Student: The target is a HAD family hydrolase from Bacillales, or possibly one domain of it: MEMRKYKGIIFDLDETLVDTTMLAGFRESRNWSLCYANINKTLLYENVDVLLKKIGDSQIKIGVVTMSPQSYARKVLSYHKIKYDVLIAYHDVKNRKPHPEPMLKCLERLELLASEVISLGDDAKDIKSSRSAGIDAIGLDLNSQRRGNLISAGAQRVFDNYYEIDEFIFEGK

The starting design is an 81-residue minibinder: QQSVAEVQVELRYYLRKLAEVKANLPEAIAQYARDLAKYGPEGARASRERVEQLKEDIEMAKEMIAQTEKLLRQAIRREQQ

Backbone model:
Amino acid sequence: MEMRKYKGIIFDLDETLVDTTMLAGFRESRNWSLCYANINKTLLYENVDVLLKKIGDSQIKIGVVTMSPQSYARKVLSYHKIKYDVLIAYHDVKNRKPHPEPMLKCLERLELLASEVISLGDDAKDIKSSRSAGIDAIGLDLNSQRRGNLISAGAQRVFDNYYEIDEFIFEGK
Amino acid sequence: QQSVAEVQVELRYYLRKLAEVKANLPEAIAQYARDLAKYGPEGARASRERVEQLKEDIEMAKEMIAQTEKLLRQAIRREQQ
């Protein structure tokens, strides 16, 4: 893979930046009170905080694109002290992943070209959304069950942890 | 623990989004009716799904408004101590 200098990175939220699996049932049933009451049980994935600091120190813009409602997303991001430049949430788009609209809107608000951005996500719909928008898509197979689906969806690379992502972005590996 | 002002920002966001989605619904319903008349149920599947998605978006916005109003009342009570 040819190394590229990126000016922005777009993340999915749930199961990409933050382990929110313990809230999944509450999200599915749309029990927002229980989601909010249990945000304190969610966890950053290992090395995410280190990576985000390096990204910020490098003047790389951070976008977050989620299918979840804005207030939920903001509360999760705030609890983990995640800084971001743009958030695209449920009501910010008419068409959601795997449609490219959320990614295209994120690019517009970041004021970046698709060629200047990579995206990271753990699900095939994240990859398909990014690829349809012309964005290089990196798959995160944090649960060791999704590598084949991520590759089939068009991920250029698939990593198992954020240490590998750090090396890819900052060391060209 | 959001302030009253912070919760009010979120409430205004959802009220705006609700208005936007509701404004789109009549034309989506009209398009589904035209597609159904011209193409039958199978040919109107996409426009039917569009109407259903807009109704879902409206219901999600209403749920978020109700939850945010609950948080607003809690924030007001905290600031009145």
């Amino acid at each position: 893979m040819e190394m590229r200098k990126y000016k922005g990175i777009i993340f999915d939220l749930d199961e990409t930046l933050v382990d929110t699996t313990m809230l999944a049932g509450f999200r599915e049933s749309r029990n927002w009170s229980l989601c909010y009451a249990n945000i304190n049980k969610t966890l950053l994935y290992e090395n995410v905080d280190v990576l985000l600091k390096k990204i910020g120190d490098s003047q790389i813009k951070i976008g977050v694109v989620t299918m979840s409602p804005q207030s939920y997303a903001r509360k999760v991001l705030s609890y983990h002290k995640i800084k971001y430049d743009v958030l695209i949430a449920y009501h910010d788009v008419k068409n959601r992943k795997p449609h490219p609209e959320p990614m295209l809107k994120c690019l517009e608000r970041l004021e970046l070209l698709a060629s200047e951005v990579i995206s990271l996500g753990d699900d095939a719909k994240d990859i398909k959304s990014s690829r349809s928008a012309g964005i290089d898509a990196i798959g995160l197979d944090l649960n060791s069950q999704r590598r084949g689906n991520l590759i089939s969806a068009g991920a250029q690379r698939v990593f198992d942890n954020y240490y590998e992502i750090d090396e890819f972005i900052f060391e060209g590996k | 623990q959001q302030s009253v002002a912070e919760v009010q920002v979120e409430l205004r966001y959802y009220l705006r989004k609700l208005a936007e989605v509701k404004a789109n619904l009549p034309e989506a319903i009209a398009q589904y009716a035209r597609d159904l008349a011209k193409y039958g149920p199978e040919g109107a599947r996409a426009s039917r799904e569009r109407v259903e998605q807009l109704k879902e978006d409206i219901e999600m916005a209403k749920e978020m408004i109700a939850q945010t109003e609950k948080l607003l009342r809690q924030a007001i009570r905290r600031e009145q101590q």

What is the site like?

Tutor: It offers the rings of Trp32, Tyr36, Pro69, Tyr90 and His91, polar Gln70 and Ser71, and charged Arg30, Lys75, Asp92 and Arg96. The binder meets it mainly with helices 1 and 2. All the structures and binding outcomes here are computed, not measured.

Student: Do the binder mutations Asp57Thr and Lys70Arg improve binding, or are they a liability?

Tutor: They are predicted to be a large liability, leaving no reliable pose. In helix 2, Asp57 hydrogen-bonds to target Tyr90 and pairs with Arg96, while Lys70 only grazes target Ser33. Losing the acid seems the likelier cause, though neither mutation is isolated.

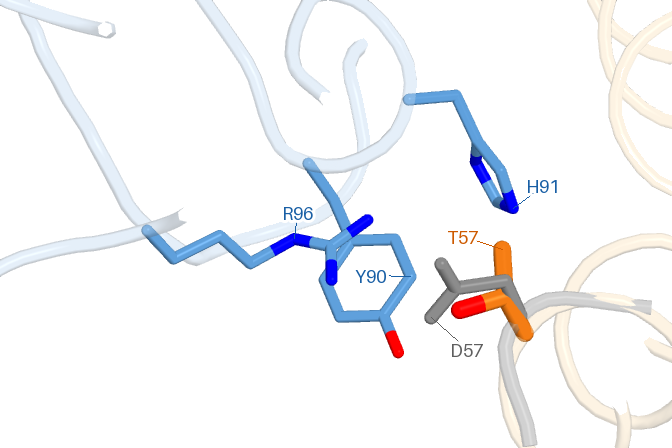
Asp57Thr is overlaid on the parent's pose by target Tyr90, His91 and Arg96, with the old side chain gray, the new orange and target residues blue. Dashes in these pictures mark polar contacts in a single prediction; some don't hold up in repeat predictions, and the text doesn't count them.

Student: Do Glu56Ile and Lys70Tyr leave binding intact?

Tutor: No, predicted binding is badly impaired, with no dependable pose. Isoleucine cannot keep Glu56's salt bridge to target Arg30, and tyrosine puts a bulky ring at the interface's edge. This mutant cannot tell us which matters.

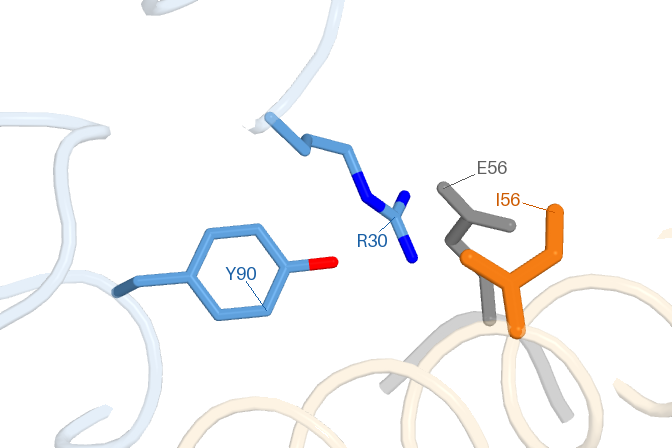
Glu56Ile is overlaid on the parent's pose near target Arg30 and Tyr90.

Student: Is this binder improved by Leu54Phe and Met60Phe?

Tutor: It appears so in the prediction, and this mutant becomes the parent. In helix 2, Phe54 rests against target Lys94, where leucine made no lasting contact. Phe60 keeps methionine's contacts with target Arg30, Trp32, Tyr90 and His91 and adds Pro69. An aromatic ring plausibly suits that ring-lined patch, but either mutation could be responsible.

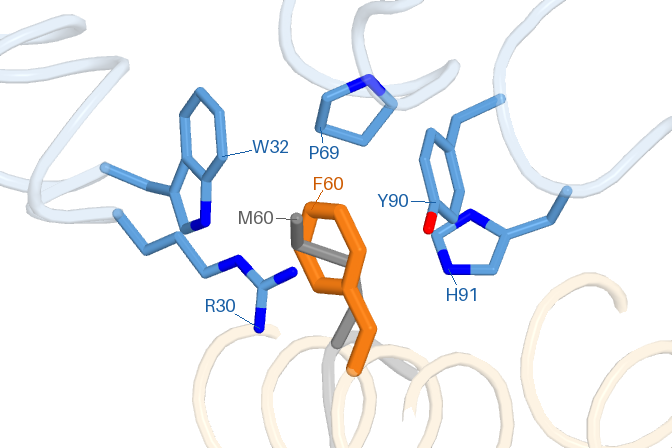
Met60Phe is shown among target Arg30, Trp32, Pro69, Tyr90 and His91.

Student: After Arg50Gln and Gln67Val, does the binder attach better than before?

Tutor: Yes, it is predicted to attach better, so both mutations join the parent. Gln50 gives up arginine's hydrogen bond to target Asn95. Val67 loses one to target Ser33 but still lies against Trp32, and binder Leu71 now packs on target Tyr36. Perhaps valine suits that nonpolar surface, or shedding a positive charge near target Lys94 helps.

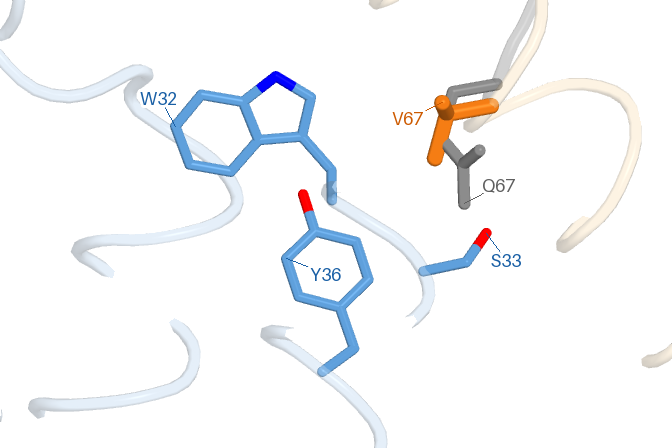
Gln67Val is shown with target Trp32, Ser33 and Tyr36.

Student: Is the mutant with Gln2Glu and Glu56Ile predicted to bind more strongly?

Tutor: No, it appears comparable, and the parent stays. In the binder's opening loop, Glu2 turns a hydrogen bond with target Lys75 into a salt bridge, while binder Glu10 switches from Lys75 to Arg74. Ile56 loses the bridge to target Arg30. That bridge may be dispensable, casting suspicion on Lys70Tyr earlier, although the parent differs and Glu2 could be compensating.

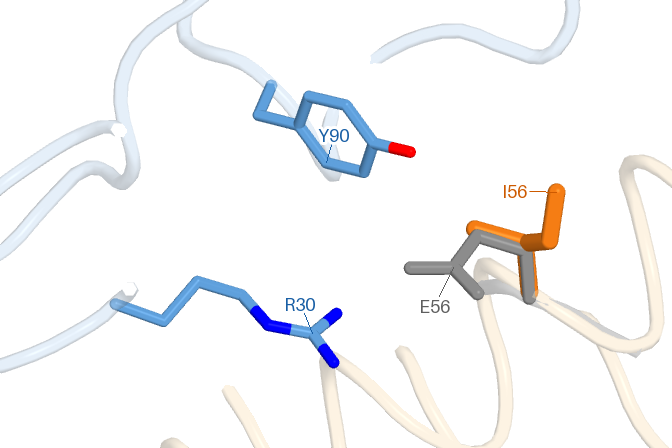
Glu56Ile is shown beside target Arg30 and Tyr90.

Student: Do Tyr13Trp and Phe60Tyr confer improved recognition of the target?

Tutor: No, predicted recognition worsens. In helix 1, Trp13 still touches target Gln70 and His91 but loses tyrosine's hydrogen bond to Asp92. Tyr60 keeps phenylalanine's neighbors while bringing a hydroxyl among them. The missing bond or a poorly accommodated hydroxyl could explain it.

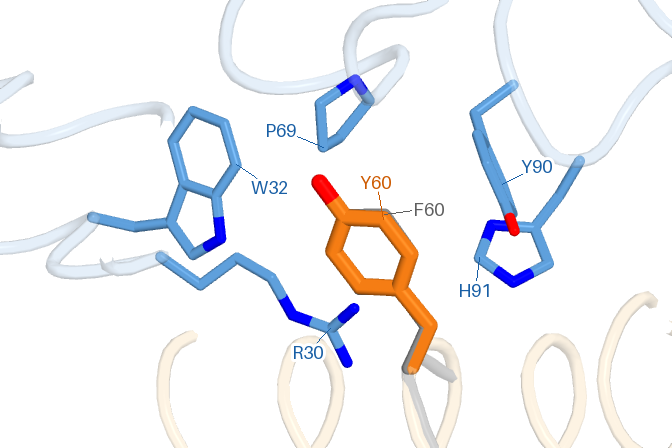
Phe60Tyr is shown among target Arg30, Trp32, Pro69, Tyr90 and His91.

Student: Are Tyr14His and Met64Lys an improvement or a liability?

Tutor: A severe liability in the prediction, with no credible pose. Tyr14, in helix 1, hydrogen-bonds to target Ser71 and the backbone of Gln70, and histidine may be too short for that. Lys64 puts a charge where methionine covers nonpolar target Trp32 and Pro69.

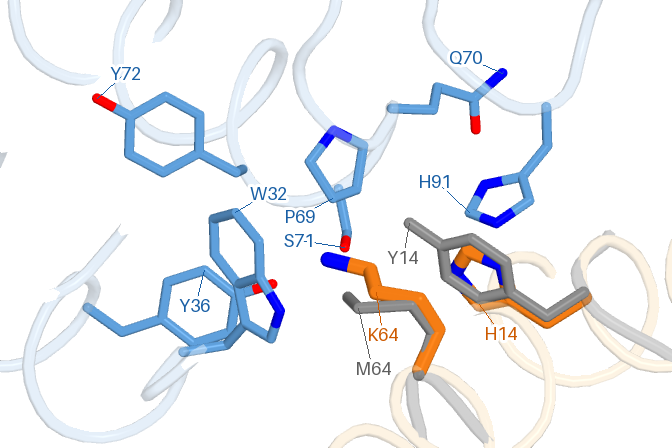
Tyr14His and Met64Lys are overlaid on the parent's pose near target Trp32, Pro69, Gln70 and Ser71.

Student: Is binding left intact by Glu56Asp and Asp57Ile?

Tutor: No, it is predicted to suffer greatly, and the binder sits differently. Asp56 and Ile57 leave target Arg30, Tyr90 and Arg96, with Ile57 landing on Lys41 and Leu43. Since position 56 has tolerated isoleucine, I suspect the lost acid at 57.

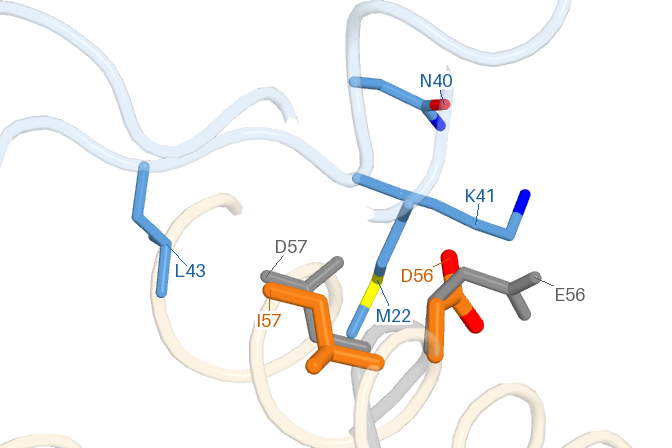
Asp57Ile and Glu56Asp are shown by target Asn40, Lys41 and Leu43, with the parent overlaid on the new pose.

Student: Do Lys17Arg and Glu63Arg improve this binder?

Tutor: It appears not; predicted binding is far worse, and no pose is trustworthy. Lys17, in helix 1, pairs with target Asp92, and Glu63, in helix 2, with target Arg30. Arg17 keeps its charge but changes shape, while Arg63 probably turns attraction into repulsion.

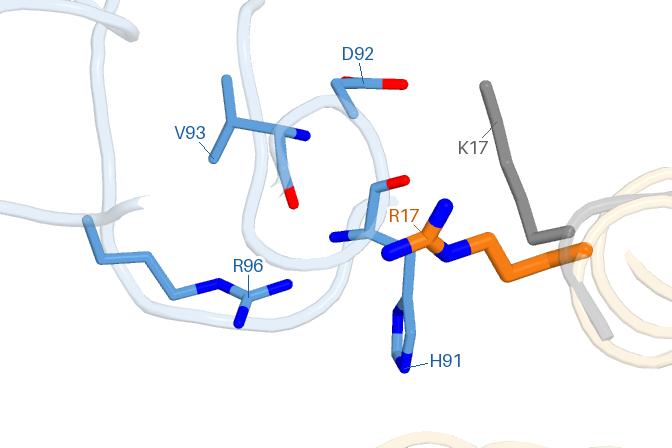
Lys17Arg is overlaid on the parent's pose near target His91, Asp92 and Arg96.

Student: With Tyr14Leu and Ala61Met, does the binder attach better?

Tutor: No, it is expected to attach much less well. Leu14 loses tyrosine's hydrogen bonds and only brushes target Ser71 and His91. Met61 presses on His91, which alanine hardly reached, and binder Asp57 loses its hydrogen bond to target Tyr90. Added bulk apparently cannot replace those polar contacts, and may disturb them.

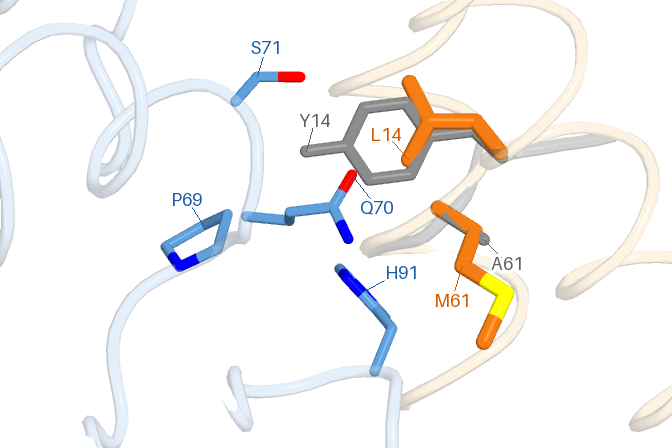
Tyr14Leu and Ala61Met are shown with target Pro69, Gln70, Ser71 and His91.

Student: Is the Tyr13His and Lys17Arg mutant predicted to bind more strongly?

Tutor: No, it appears to bind far more weakly. His13 keeps only its contact with target Gln70, and Arg17 hydrogen-bonds to the backbone of target His91 instead of pairing with Asp92. Both residues let go of Asp92, which suggests that this acid matters.

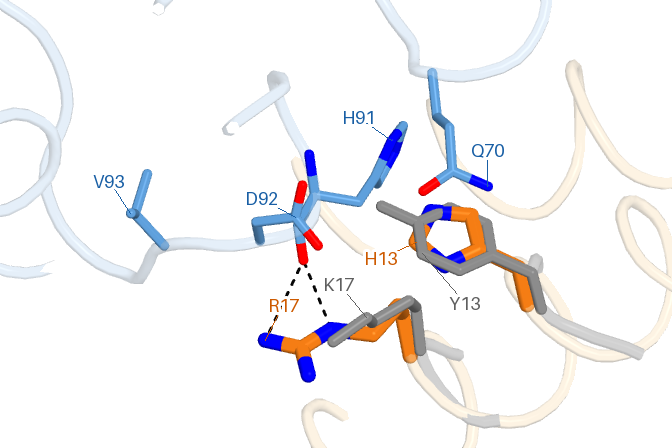
Tyr13His and Lys17Arg are shown by target Gln70, His91 and Asp92.

Student: Does recognition improve with Tyr14Gln and Phe60Glu?

Tutor: No, predicted recognition falls sharply, with no convincing pose. Glutamine lacks the ring that Tyr14 lays on target Ser71 and His91. Glu60 would put a charge against target Trp32 and Pro69, probably a costly burial despite nearby Arg30.

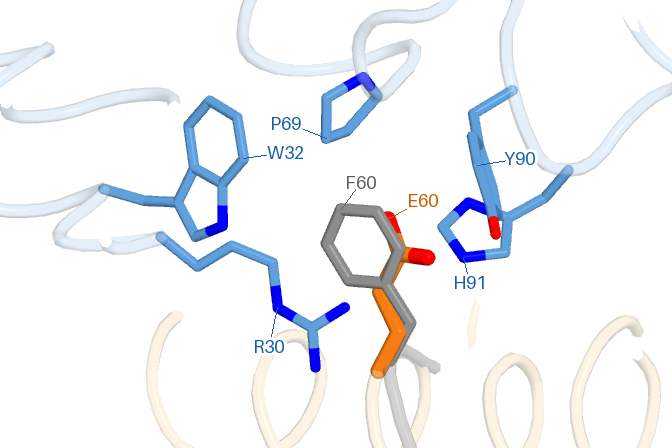
Phe60Glu is overlaid on the parent's pose among target Arg30, Trp32, Pro69, Tyr90 and His91.

Student: Do Lys17His and Leu71Tyr help binding, or are they a liability?

Tutor: They are a predicted liability. His17, like arginine, bonds to the backbone of target His91 and drops the Asp92 salt bridge. Tyr71, in helix 2, touches target Tyr36 just as leucine does, so the lost bridge looks the likelier cause.

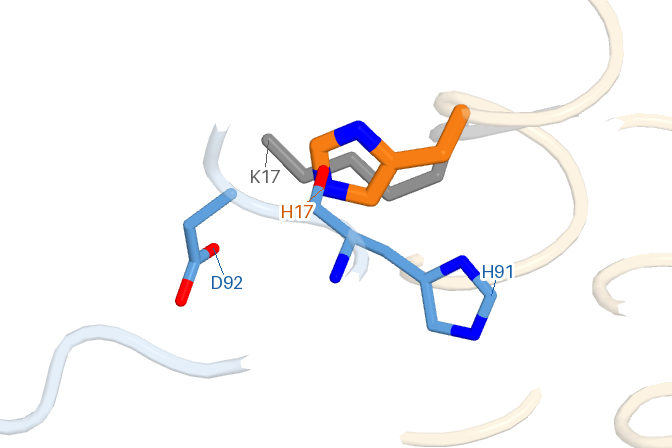
Lys17His is shown beside target His91 and Asp92.

Student: Does binding survive Asp57Asn and Glu63Gln?

Tutor: No, it is heavily impaired in the prediction, and the pose shifts. The amides resemble the acids in size but cannot form their salt bridges to target Arg96 and Arg30, and neither keeps a stable contact. Binder Gln53 also loses its hydrogen bond to target Tyr90. Charge seems needed at one position or both.

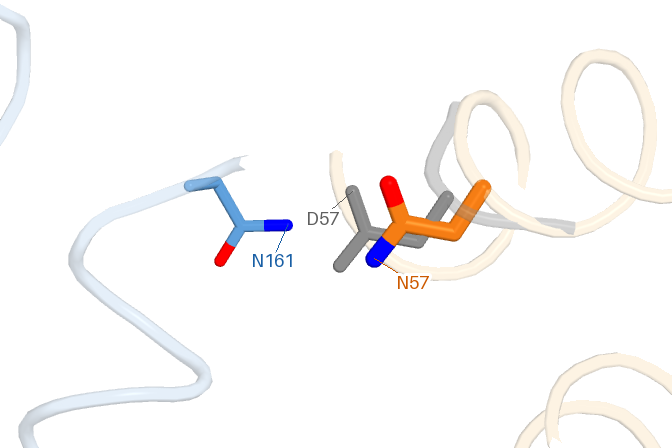
Asp57Asn is shown near target Asn161, with the parent overlaid on the shifted pose.

Student: Is the binder improved by Gln50Val and Glu63Lys?

Tutor: It appears not; predicted binding worsens drastically, and the pose is uncertain. Gln50 only skims target Lys94 and Asn95, so I suspect Lys63, which would again set a positive charge against target Arg30.

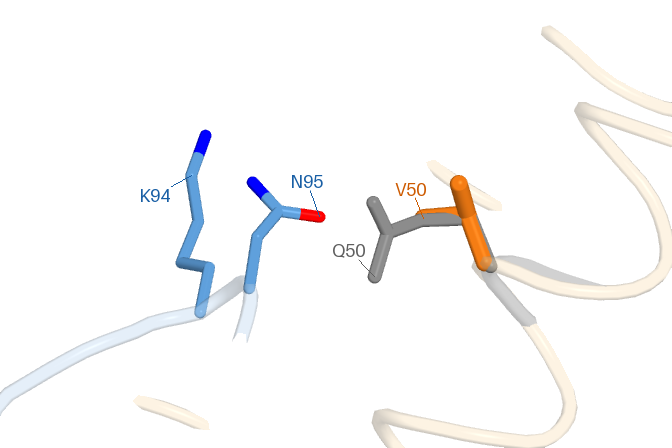
Gln50Val is overlaid on the parent's pose near target Lys94 and Asn95.

Student: After Tyr13Thr and Phe54Met, does it attach better than the parent?

Tutor: No, modelled attachment is far poorer. Thr13 scarcely reaches target Gln70 and loses His91 and Asp92, while Met54 fails to hold phenylalanine's contact with target Lys94. Either missing ring could account for it.

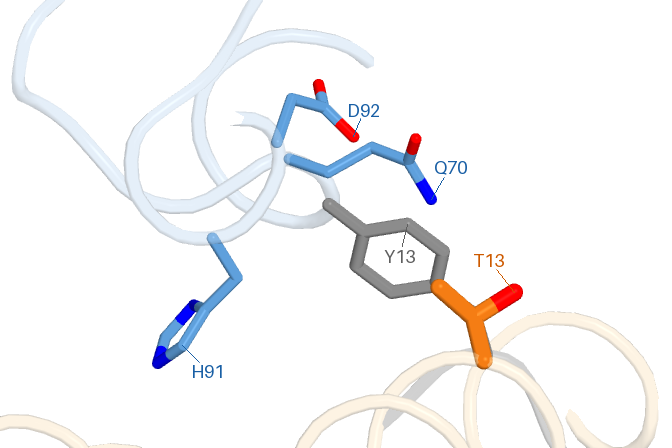
Tyr13Thr is shown with target Gln70, His91 and Asp92.

Student: Which design is best overall?

Tutor: The one carrying Arg50Gln, Leu54Phe, Met60Phe and Gln67Val, predicted to bind far better than the start, with a confidently modelled interface: QQSVAEVQVELRYYLRKLAEVKANLPEAIAQYARDLAKYGPEGARASREQVEQFKEDIEFAKEMIAVTEKLLRQAIRREQQ

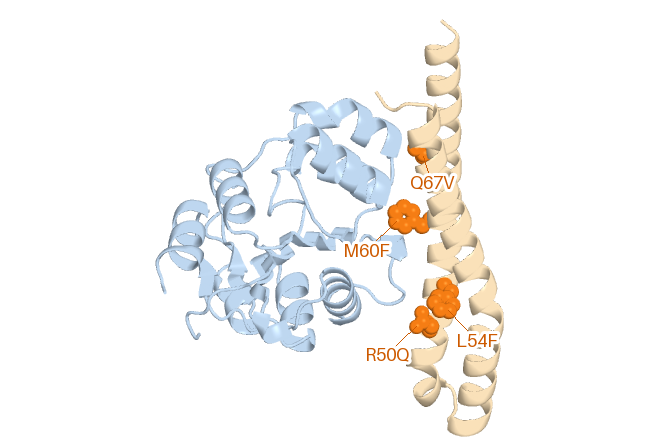
The final complex has the target in pale blue, the binder in pale orange and side chains that differ from the start as orange spheres.

Student: So what does this target want from a binder?

Tutor: With mutations always paired, individual roles are inferred. On helix 1, the predictions favor Tyr13 and Lys17 to hold target Asp92, and Tyr14 to hydrogen-bond at target Gln70 and Ser71. On helix 2, they favor acids at 57 and 63, facing target Arg96 and Arg30. They also favor nonpolar side chains: Phe60, Met64 and Val67 around target Trp32, and Phe54 on target Lys94. Positions 2 and 56 seem more forgiving. They disfavor replacing the helix 1 tyrosines or Lys17, even with similar residues, neutralizing Asp57, neutralizing or reversing Glu63, and putting a charge at 60 or 64.